The target was RhaS from Marinomonas spartinae, a transcriptional activator of the helix-turn-helix type, and the sequence used may represent one domain of it. The binder was a nanobody of 118 residues. Residue numbers run sequentially along each chain as shown, not by an antibody numbering scheme.

Target sequence: MGEGSVRVNQVPAVLTLPPVWQVSQVMSQTIMLVKRYIEENYRESINLDSLGGLVGLTRYSLAKQFRQQVGVSPYQYVCLVRIKNAQSLMKQGERPTDIASAVGFFDQSHLAKHFKRLCGVTPSQYREQFCKHV

Starting nanobody sequence: QVQLVETGGGLVQAGGSLRLSCATSGFNVEFYILGWYRQAPGKERELVASIAVLGTTKYADSVKGRFTISRDNAKNTISLEMNSLKPDDTAVYYCNIEDFFDPGDQNWGQGTQVTVSS

Here is the predicted structure of the unmutated complex.
């Protein structure tokens, strides 16, 4: 069994959960806590050594287990959460240059790079296509 | 193991509809760029529709308004609803996923034939 997937089984009650994914429902409690921490603290710098310390893992074991159970590395997940929240702020009328620091990116260029990769369009295209100015 | 299996192809008359489905296993579709491509005989494979990790979609101009790509994260499937089919839509349709952090790391299904008779 590689470290890649949770096969499982046998958790009786958990297995009765509907969706499959099972996927999200078979995630270990440790990784669920780290995932939630990222979701709540994405605006700040995220330090893998500190996160590993919180849950008793080295940064390497944390990154490996997180990727195996969540599907992306912790850093990649931070980027995804930041861009998802950037979309929300754009829908509220915030300008892209103000949004980068608000969601924890170093500058607008960083935000724009990840935004294009994750959303498939630039921040400006997104605002035009899905947002209204106030 | 990463696997993609397309179903739903077939023969249909012009003006008809088909729904292609791509069953995936070995990964979580939620974190990938998802696409449908097609290749007609003698032509290069072309993008038909894609959906980005965070939900925006793109369509080839020739199918815009007629085709709809979607994903179902709970079933780990990708679908292409094709309406108002034309003979020019005849092709082998391929499901595709791409890792958004590693462009070029793609996985393809084996394809399903769609044939639209005039």
């Amino acid at each position: 069994m590689g470290e890649g997937s949770v096969r499982v089984n046998q958790v009786p009650a958990v297995l009765t959960l509907p969706p499959v994914w099972q996927v999200s429902q078979v995630m270990s409690q440790t990784i669920m806590l780290v995932k939630r921490y990222i979701e709540e603290n994405y605006r700040e710098s995220i330090n893998l050594d500190s996160l590993g310390g919180l849950v008793g893992l080295t940064r390497y074991s944390l990154a490996k287990q997180f990727r195996q159970q969540v599907g992306v590395s912790p850093y990649q997940y931070v980027c995804l959460v930041r861009i998802k929240n950037a979309q929300s702020l754009m829908k509220q009328g915030e300008r892209p240059t103000d949004i980068a620091s608000a969601v924890g990116f170093f500058d607008q260029s960083h935000l724009a790079k990840h935004f294009k990769r994750l959303c498939g369009v630039t921040p400006s295209q997104y605002r035009e296509q899905f947002c209204k100015h106030v | 193991q990463v696997q993609l299996v397309e179903t739903g192809g077939g023969l249909v008359q012009a003006g008809g509809s088909l729904r292609l489905s791509c069953a995936t296993s070995g990964f979580n579709v939620e974190f990938y760029i998802l696409g449908w491509y097609r290749q007609a005989p003698g032509k290069e494979r072309e993008l038909v529709a894609s959906i980005a990790v965070l939900g925006t979609t793109k369509y080839a101009d020739s199918v815009k308004g007629r085709f709809t790509i979607s994903r179902d994260n709970a079933k780990n499937t990708i679908s292409l609803e094709m309406n108002s089919l034309k003979p020019d839509d005849t092709a082998v349709y391929y499901c595709n996923i791409e890792d958004f952090f590693d462009p070029g790391d793609q996985n393809w299904g084996q394809g399903t034939q769609v044939t639209v008779s005039s």

The structures described here were computed, as was the direction of every change in binding; none was confirmed by measurement.

The site on the target combined a greasy surface, formed by V70, V72, L80, I83, L118 and C119, with polar and positively charged neighbors, among them Q76, Q87, K84, K116 and R117. In the starting model, F31 in CDR1 of the nanobody lay against target V70, G71, V72 and L80. In CDR2, L54 covered I83, K84, Q87, L118 and C119, while V53 paired backbone to backbone with L118. The side chains of T56 and K58 hydrogen-bonded to the backbone of C119 and G120. In CDR3, F100 and F101 met R117, L118 and Q76. Each step below was compared with the best design so far, called the baseline.

The first step combined the mutations F31L and F100Y. In the nanobody, F31 covered target V70, G71, V72 and L80, while F100 touched R117 and L118 and hydrogen-bonded to R117 through its backbone. The pair was computed to be unfavorable, and the baseline was kept. Neither new side chain was placed reliably, so the contacts cannot show which mutation was responsible. Leucine's loss of an aromatic ring at position 31 may have contributed.

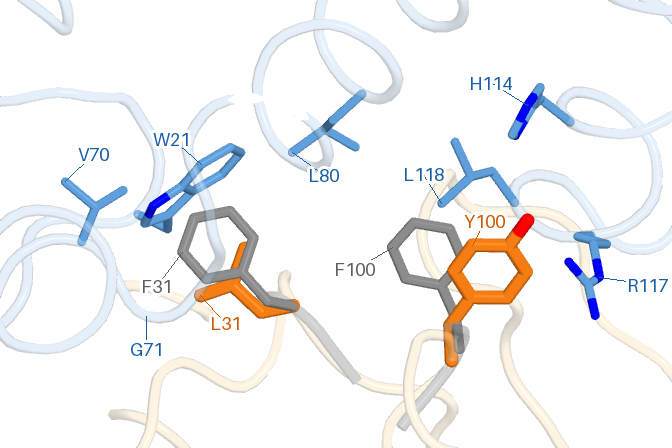
F31L and F100Y, with the old side chains in gray, the new ones in orange and target residues W21, V70, G71, L80, H114, R117 and L118 in blue. These views use one predicted model apiece and draw its polar contacts as dashes; the description keeps to bonds found in a majority of the models.

The second step tested F100W alone, at the same CDR3 position beside target R117 and L118. This mutation was computed to be strongly favorable, and W100 entered the baseline. The new side chain rested on Q76 and L118, although the backbone hydrogen bond to R117 was no longer seen. The larger aromatic surface of tryptophan probably suited this mixed polar and greasy patch.

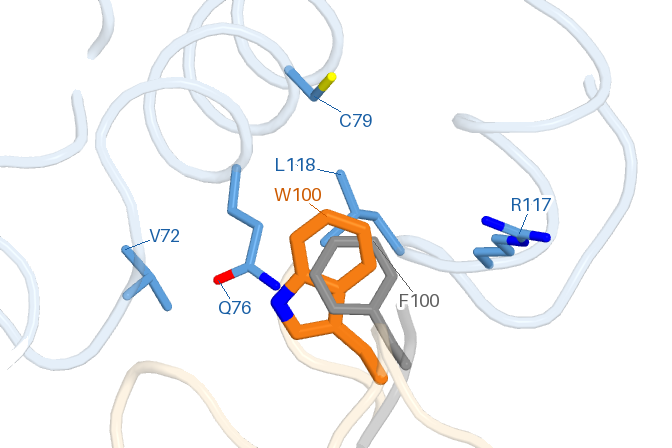
F100W beside target residues V72, Q76, C79, R117 and L118.

V53T came next. V53, in CDR2, touched target L118 and paired with it backbone to backbone. The mutation was computed to be unfavorable, and V53 was retained. T53 preserved both interactions, so the contact list does not explain the loss directly; a plausible cause is the polar hydroxyl that threonine brings to a greasy neighbor.

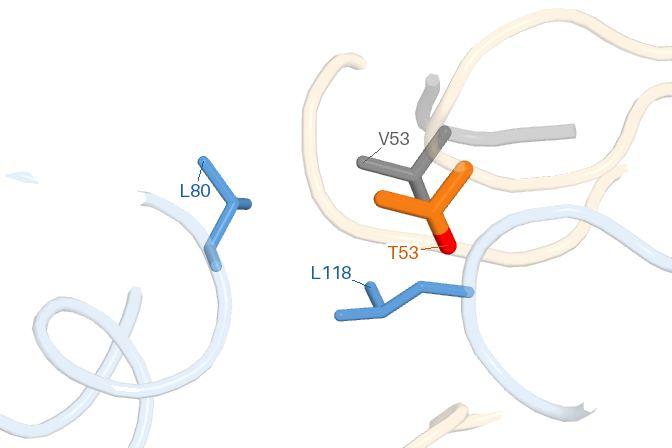
V53T beside target residues L80 and L118.

The fourth step was L54W. The nanobody's L54 reached target L80, I83, K84, Q87, L118 and C119, with backbone hydrogen bonds to Q87 and L118. The mutation was computed to be strongly unfavorable and was not carried forward. W54 still touched all six residues but lost the hydrogen bond to Q87. Elsewhere, E98 gained a salt bridge with R117. Contacts alone therefore do not account for the size of the penalty, though tryptophan may have been too bulky to fit here without strain.

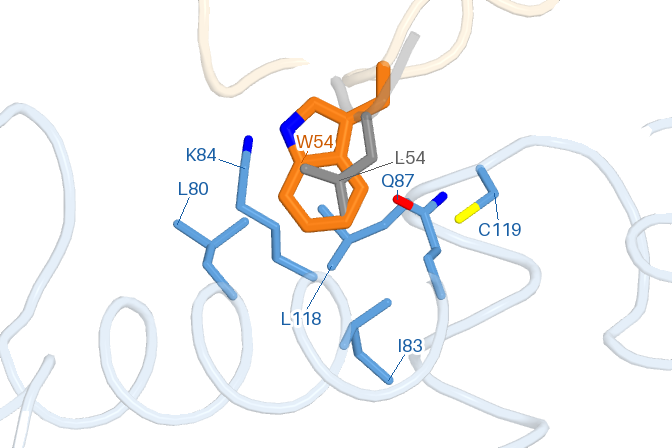
L54W beside target residues L80, I83, K84, Q87, L118 and C119.

F31I returned to CDR1, where F31 now touched target Y77 as well as V70, G71, V72 and L80. It was computed to be strongly unfavorable, and F31 stayed. The model gave I31 no dependable position. With Y32 beside it, the smaller aliphatic side chain probably could not replace the broad surface of the phenylalanine ring.

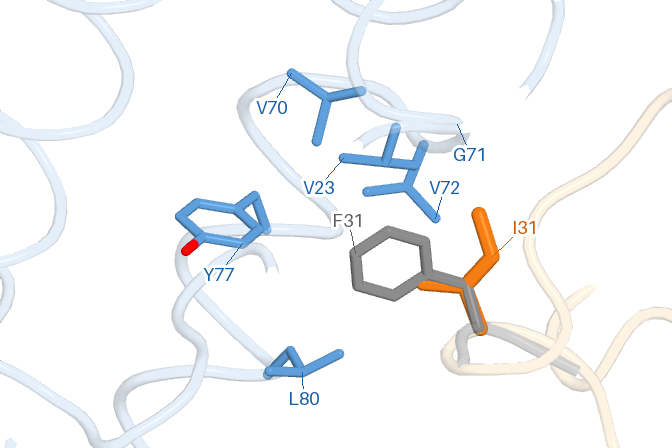
F31I laid onto the earlier design's pose, with target residues V23, V70, G71, V72, Y77 and L80.

The sixth step joined W100F to F101L in CDR3. W100 rested on target Q76 and L118, and its neighbor F101 also touched Q76. Together the mutations were computed to be strongly unfavorable, leaving the baseline unchanged. Neither replacement was positioned with confidence. The loss of aromatic surface at both positions may have weakened the contact with Q76, but the two effects cannot be separated.

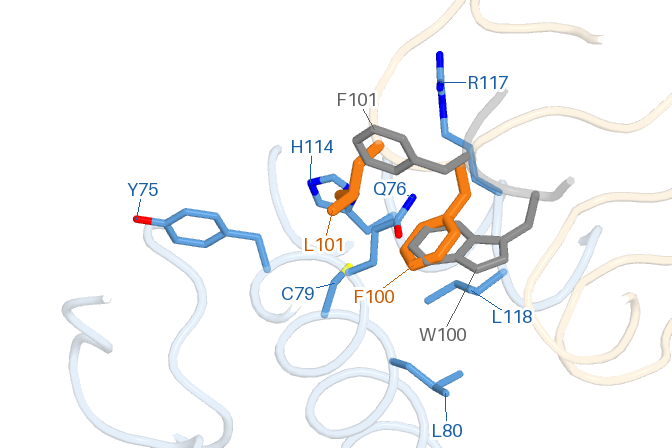
W100F and F101L, with target residues Y75, Q76, C79, L80, H114, R117 and L118.

Next, W100F was paired with D99S. W100 had the same contacts as before, while D99 only just reached target R67. This pair, too, was computed to be strongly unfavorable and was set aside. Again, neither new side chain had a trustworthy placement. The smaller ring at position 100 is a likely contributor, and the removal of a negative charge near R67 may be another.

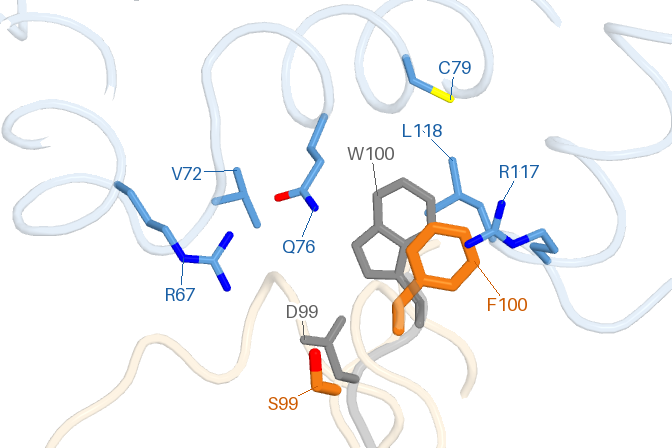
W100F and D99S, with target residues R67, V72, Q76, C79, R117 and L118.

The eighth step combined L54F in CDR2 with F101M in CDR3. L54 covered target L80, I83, K84, Q87, L118 and C119; F101 touched Q76. The pair was computed to be favorable, and both mutations joined the baseline. F54 kept every side-chain neighbor except Q87, and M101 touched Y75 as well as Q76. D99 gained a hydrogen bond to Q76, and E98 a salt bridge with R117. Phenylalanine may have supplied aromatic surface with less bulk than tryptophan, but the gain cannot be divided between the two mutations.

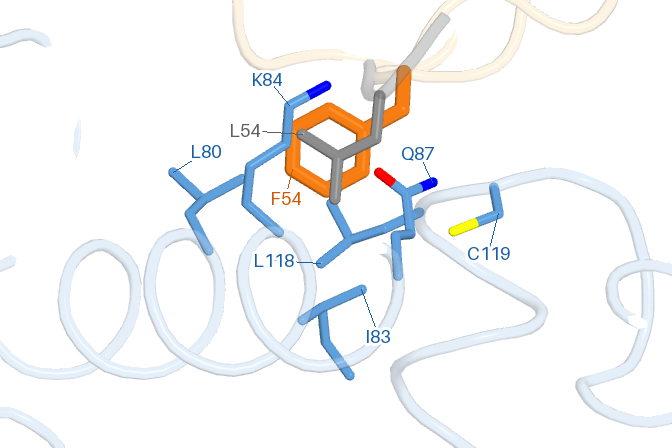
L54F beside target residues L80, I83, K84, Q87, L118 and C119.

I33Y and A52Y were then introduced together. I33, in CDR1, barely reached target R117, and the small A52, in CDR2, touched only C119. The pair was computed to be favorable, and both tyrosines were carried forward. Y52 spread over R117, L118, C119 and G120, whereas Y33 made no lasting contact with the target. The salt bridge from E98 to R117 disappeared, but M101 gained a backbone hydrogen bond to R117. The contacts point to the larger, aromatic Y52 as the likelier source of the gain, without proving it.

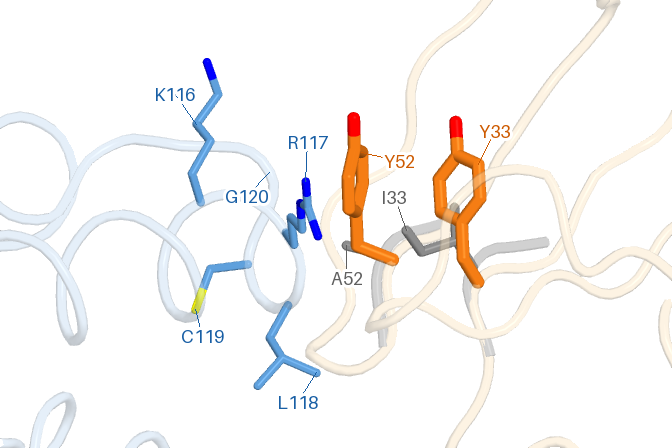
A52Y and I33Y, with target residues K116, R117, L118, C119 and G120.

The tenth step was F31V. F31 now lay against target V70, V72 and L80. On its own, this mutation was computed to be strongly unfavorable, and F31 was kept once more. V31 touched G71, V72 and L80 but not V70, and P103 lost its contact with R117. While Y32 was present, valine probably offered too little surface to take the place of the ring.

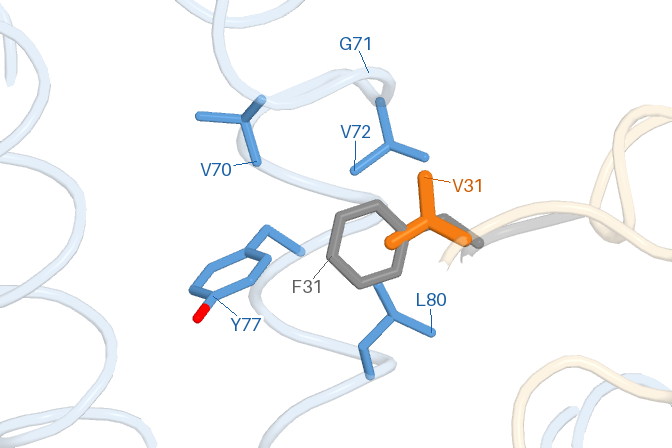
F31V beside target residues V70, G71, V72, Y77 and L80.

Y52A and M101L were tested next. Y52 covered target R117, L118, C119 and G120; M101 touched Q76 and hydrogen-bonded to R117 through its backbone. The pair was computed to be strongly unfavorable and was rejected. The model could not settle either new side chain. Alanine would remove most of the surface supplied by Y52, a likely part of the loss, but the share due to M101L remains unknown.

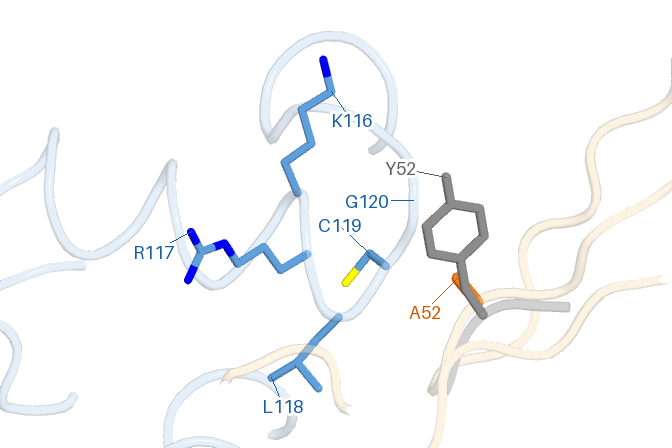
Y52A beside target residues K116, R117, L118, C119 and G120.

W100Y examined the CDR3 tryptophan by itself. W100 now touched target Q76, C79, L80, H114 and L118. The mutation was computed to be strongly unfavorable, so W100 remained. Y100 contacted only R117 and L118, and the backbone hydrogen bond from M101 to R117 was lost. Tyrosine is aromatic too, which suggests that the larger surface of tryptophan mattered here.

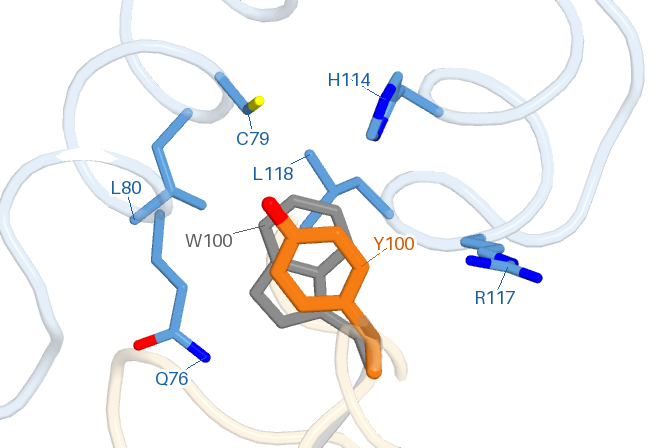
W100Y beside target residues Q76, C79, L80, H114, R117 and L118.

The thirteenth step, F31Y, kept a ring at the CDR1 position facing target V70, V72 and L80. It was computed to be neutral, and the baseline retained F31. Y31 kept those three contacts and added Y77. The shared aromatic ring probably explains the similarity, with the added hydroxyl bringing no clear advantage.

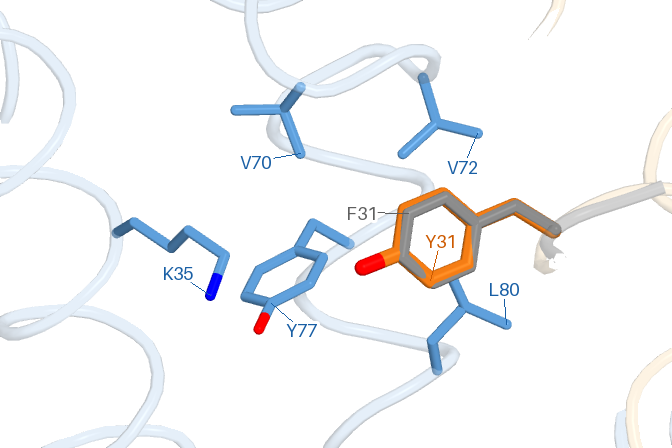
F31Y beside target residues K35, V70, V72, Y77 and L80.

F31V was then tried again, this time with Y32Q. F31 had the same three contacts, while the side chain of Y32 hydrogen-bonded to the backbone of target G71 and also touched V72. The combination was computed to be favorable, and both mutations entered the baseline. V31 touched G71, V72 and L80; Q32 kept the hydrogen bond to G71 but not the contact with V72. Because F31V alone had been strongly unfavorable, Q32 evidently changed its predicted effect. The contacts do not reveal how, and Y32Q was not tested alone.

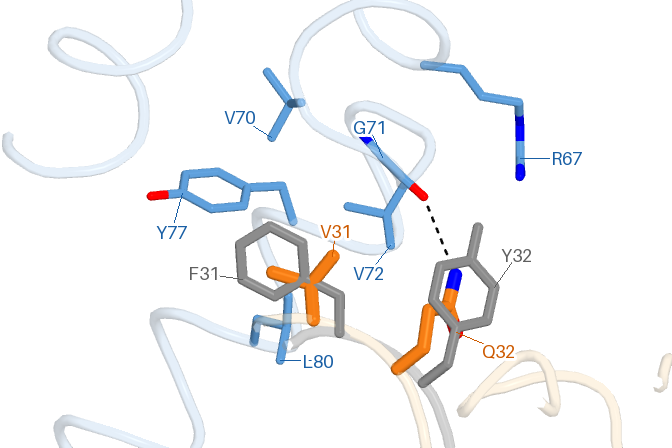
F31V and Y32Q, with target residues R67, V70, G71, V72, Y77 and L80.

G104S concerned a CDR3 residue with no steady contact with the target. It was computed to be neutral and was not adopted. S104 made no contact either, and although P103 lost its touch on R117, the prediction hardly moved. A small polar side chain pointing at no target residue would be expected to matter little.

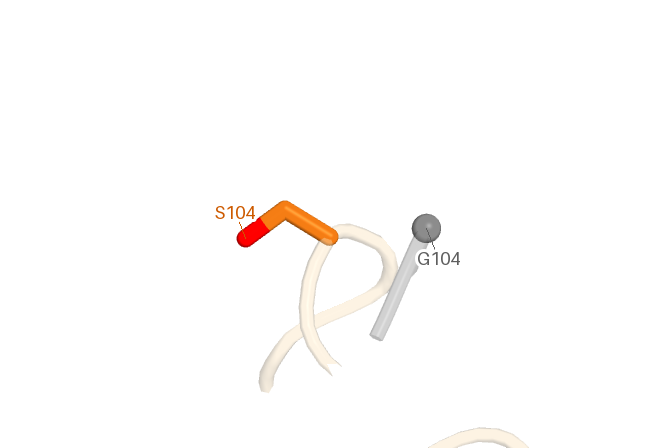
G104S, with no target residue close enough to be drawn.

The sixteenth step paired L34G with K58H. L34, in CDR1, did not touch the target, whereas the side chain of K58, in CDR2, hydrogen-bonded to the backbone of target G120. The pair was computed to be strongly unfavorable, and the baseline stood. H58 made no steady contact, and the backbone hydrogen bond from M101 to R117 also vanished. Histidine is shorter than lysine and may not have reached G120, but L34G could have contributed as well.

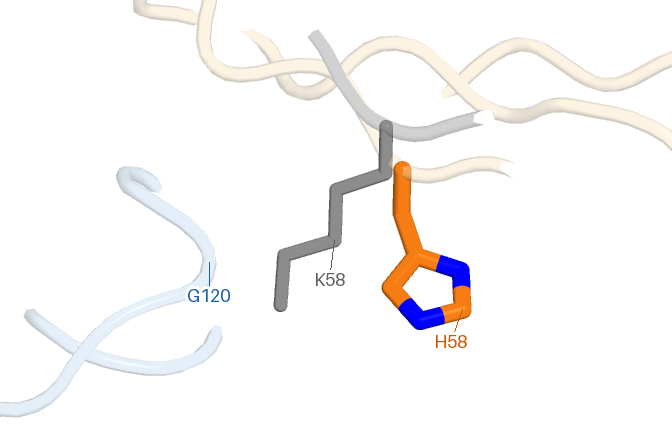
K58H beside target residue G120.

Finally, P103K replaced a CDR3 proline that rested on target R117. It was computed to be unfavorable and was not kept. K103 made no steady contact. Since the loss of this proline contact had cost little with G104S, repulsion between the positive charges of lysine and R117 is a plausible reason.

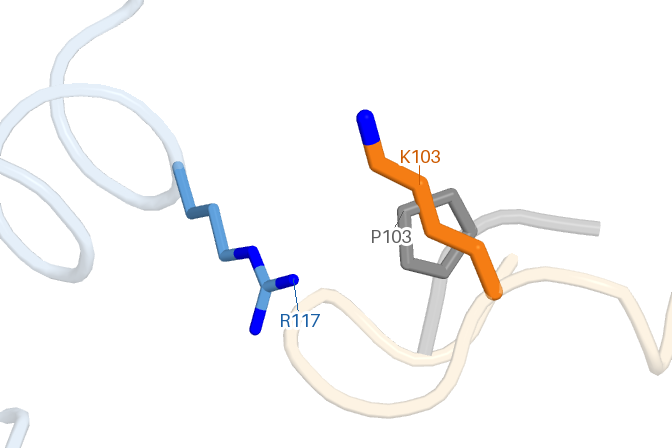
P103K beside target residue R117.

The best design was therefore the one reached with F31V and Y32Q, which also carried I33Y, A52Y, L54F, F100W and F101M. It was computed to be strongly favorable relative to the start, with a confidently predicted interface.

Final nanobody sequence: QVQLVETGGGLVQAGGSLRLSCATSGFNVEVQYLGWYRQAPGKERELVASIYVFGTTKYADSVKGRFTISRDNAKNTISLEMNSLKPDDTAVYYCNIEDWMDPGDQNWGQGTQVTVSS

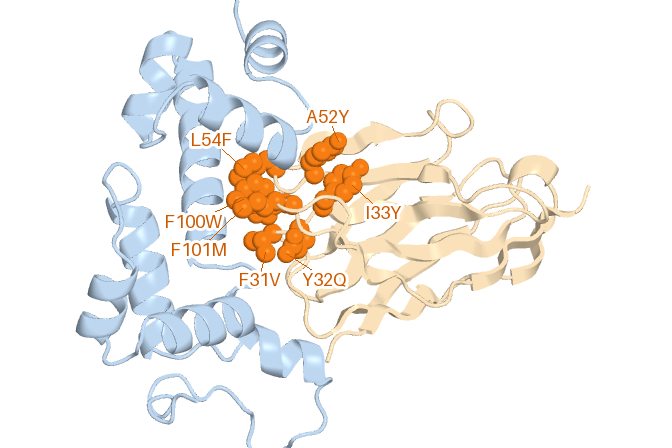
The whole final complex, with the target in pale blue, the binder in pale orange and the side chains that differ from the start as orange spheres.

Taken together, the predictions favor a binder that covers the greasy surface with well-sized side chains and meets its polar edges with hydrogen bonds. Position 100 carried the clearest preference: tryptophan, near Q76, C79, H114, R117 and L118, was favored over phenylalanine and tyrosine. Position 54 called for a greasy side chain of moderate size against L80, I83 and L118; leucine served, phenylalanine was favored alongside F101M, and tryptophan was disfavored. At position 53, valine was preferred to threonine beside L118. A broad tyrosine at position 52 appeared useful across R117 to G120, though it was only ever changed together with another residue.

Position 31 depended on its neighbor. Beside Y32, an aromatic ring was favored over isoleucine or valine, yet valine became favorable together with Q32, whose side chain kept the hydrogen bond to G71. Lysine at position 58 and methionine at position 101 are reasonable to retain, although the evidence for each came from paired mutations. The predictions also advise against adding positive charge at position 103, close to R117, and against judging a mutation by its number of contacts alone, since W54 kept nearly all of its neighbors and was still strongly disfavored.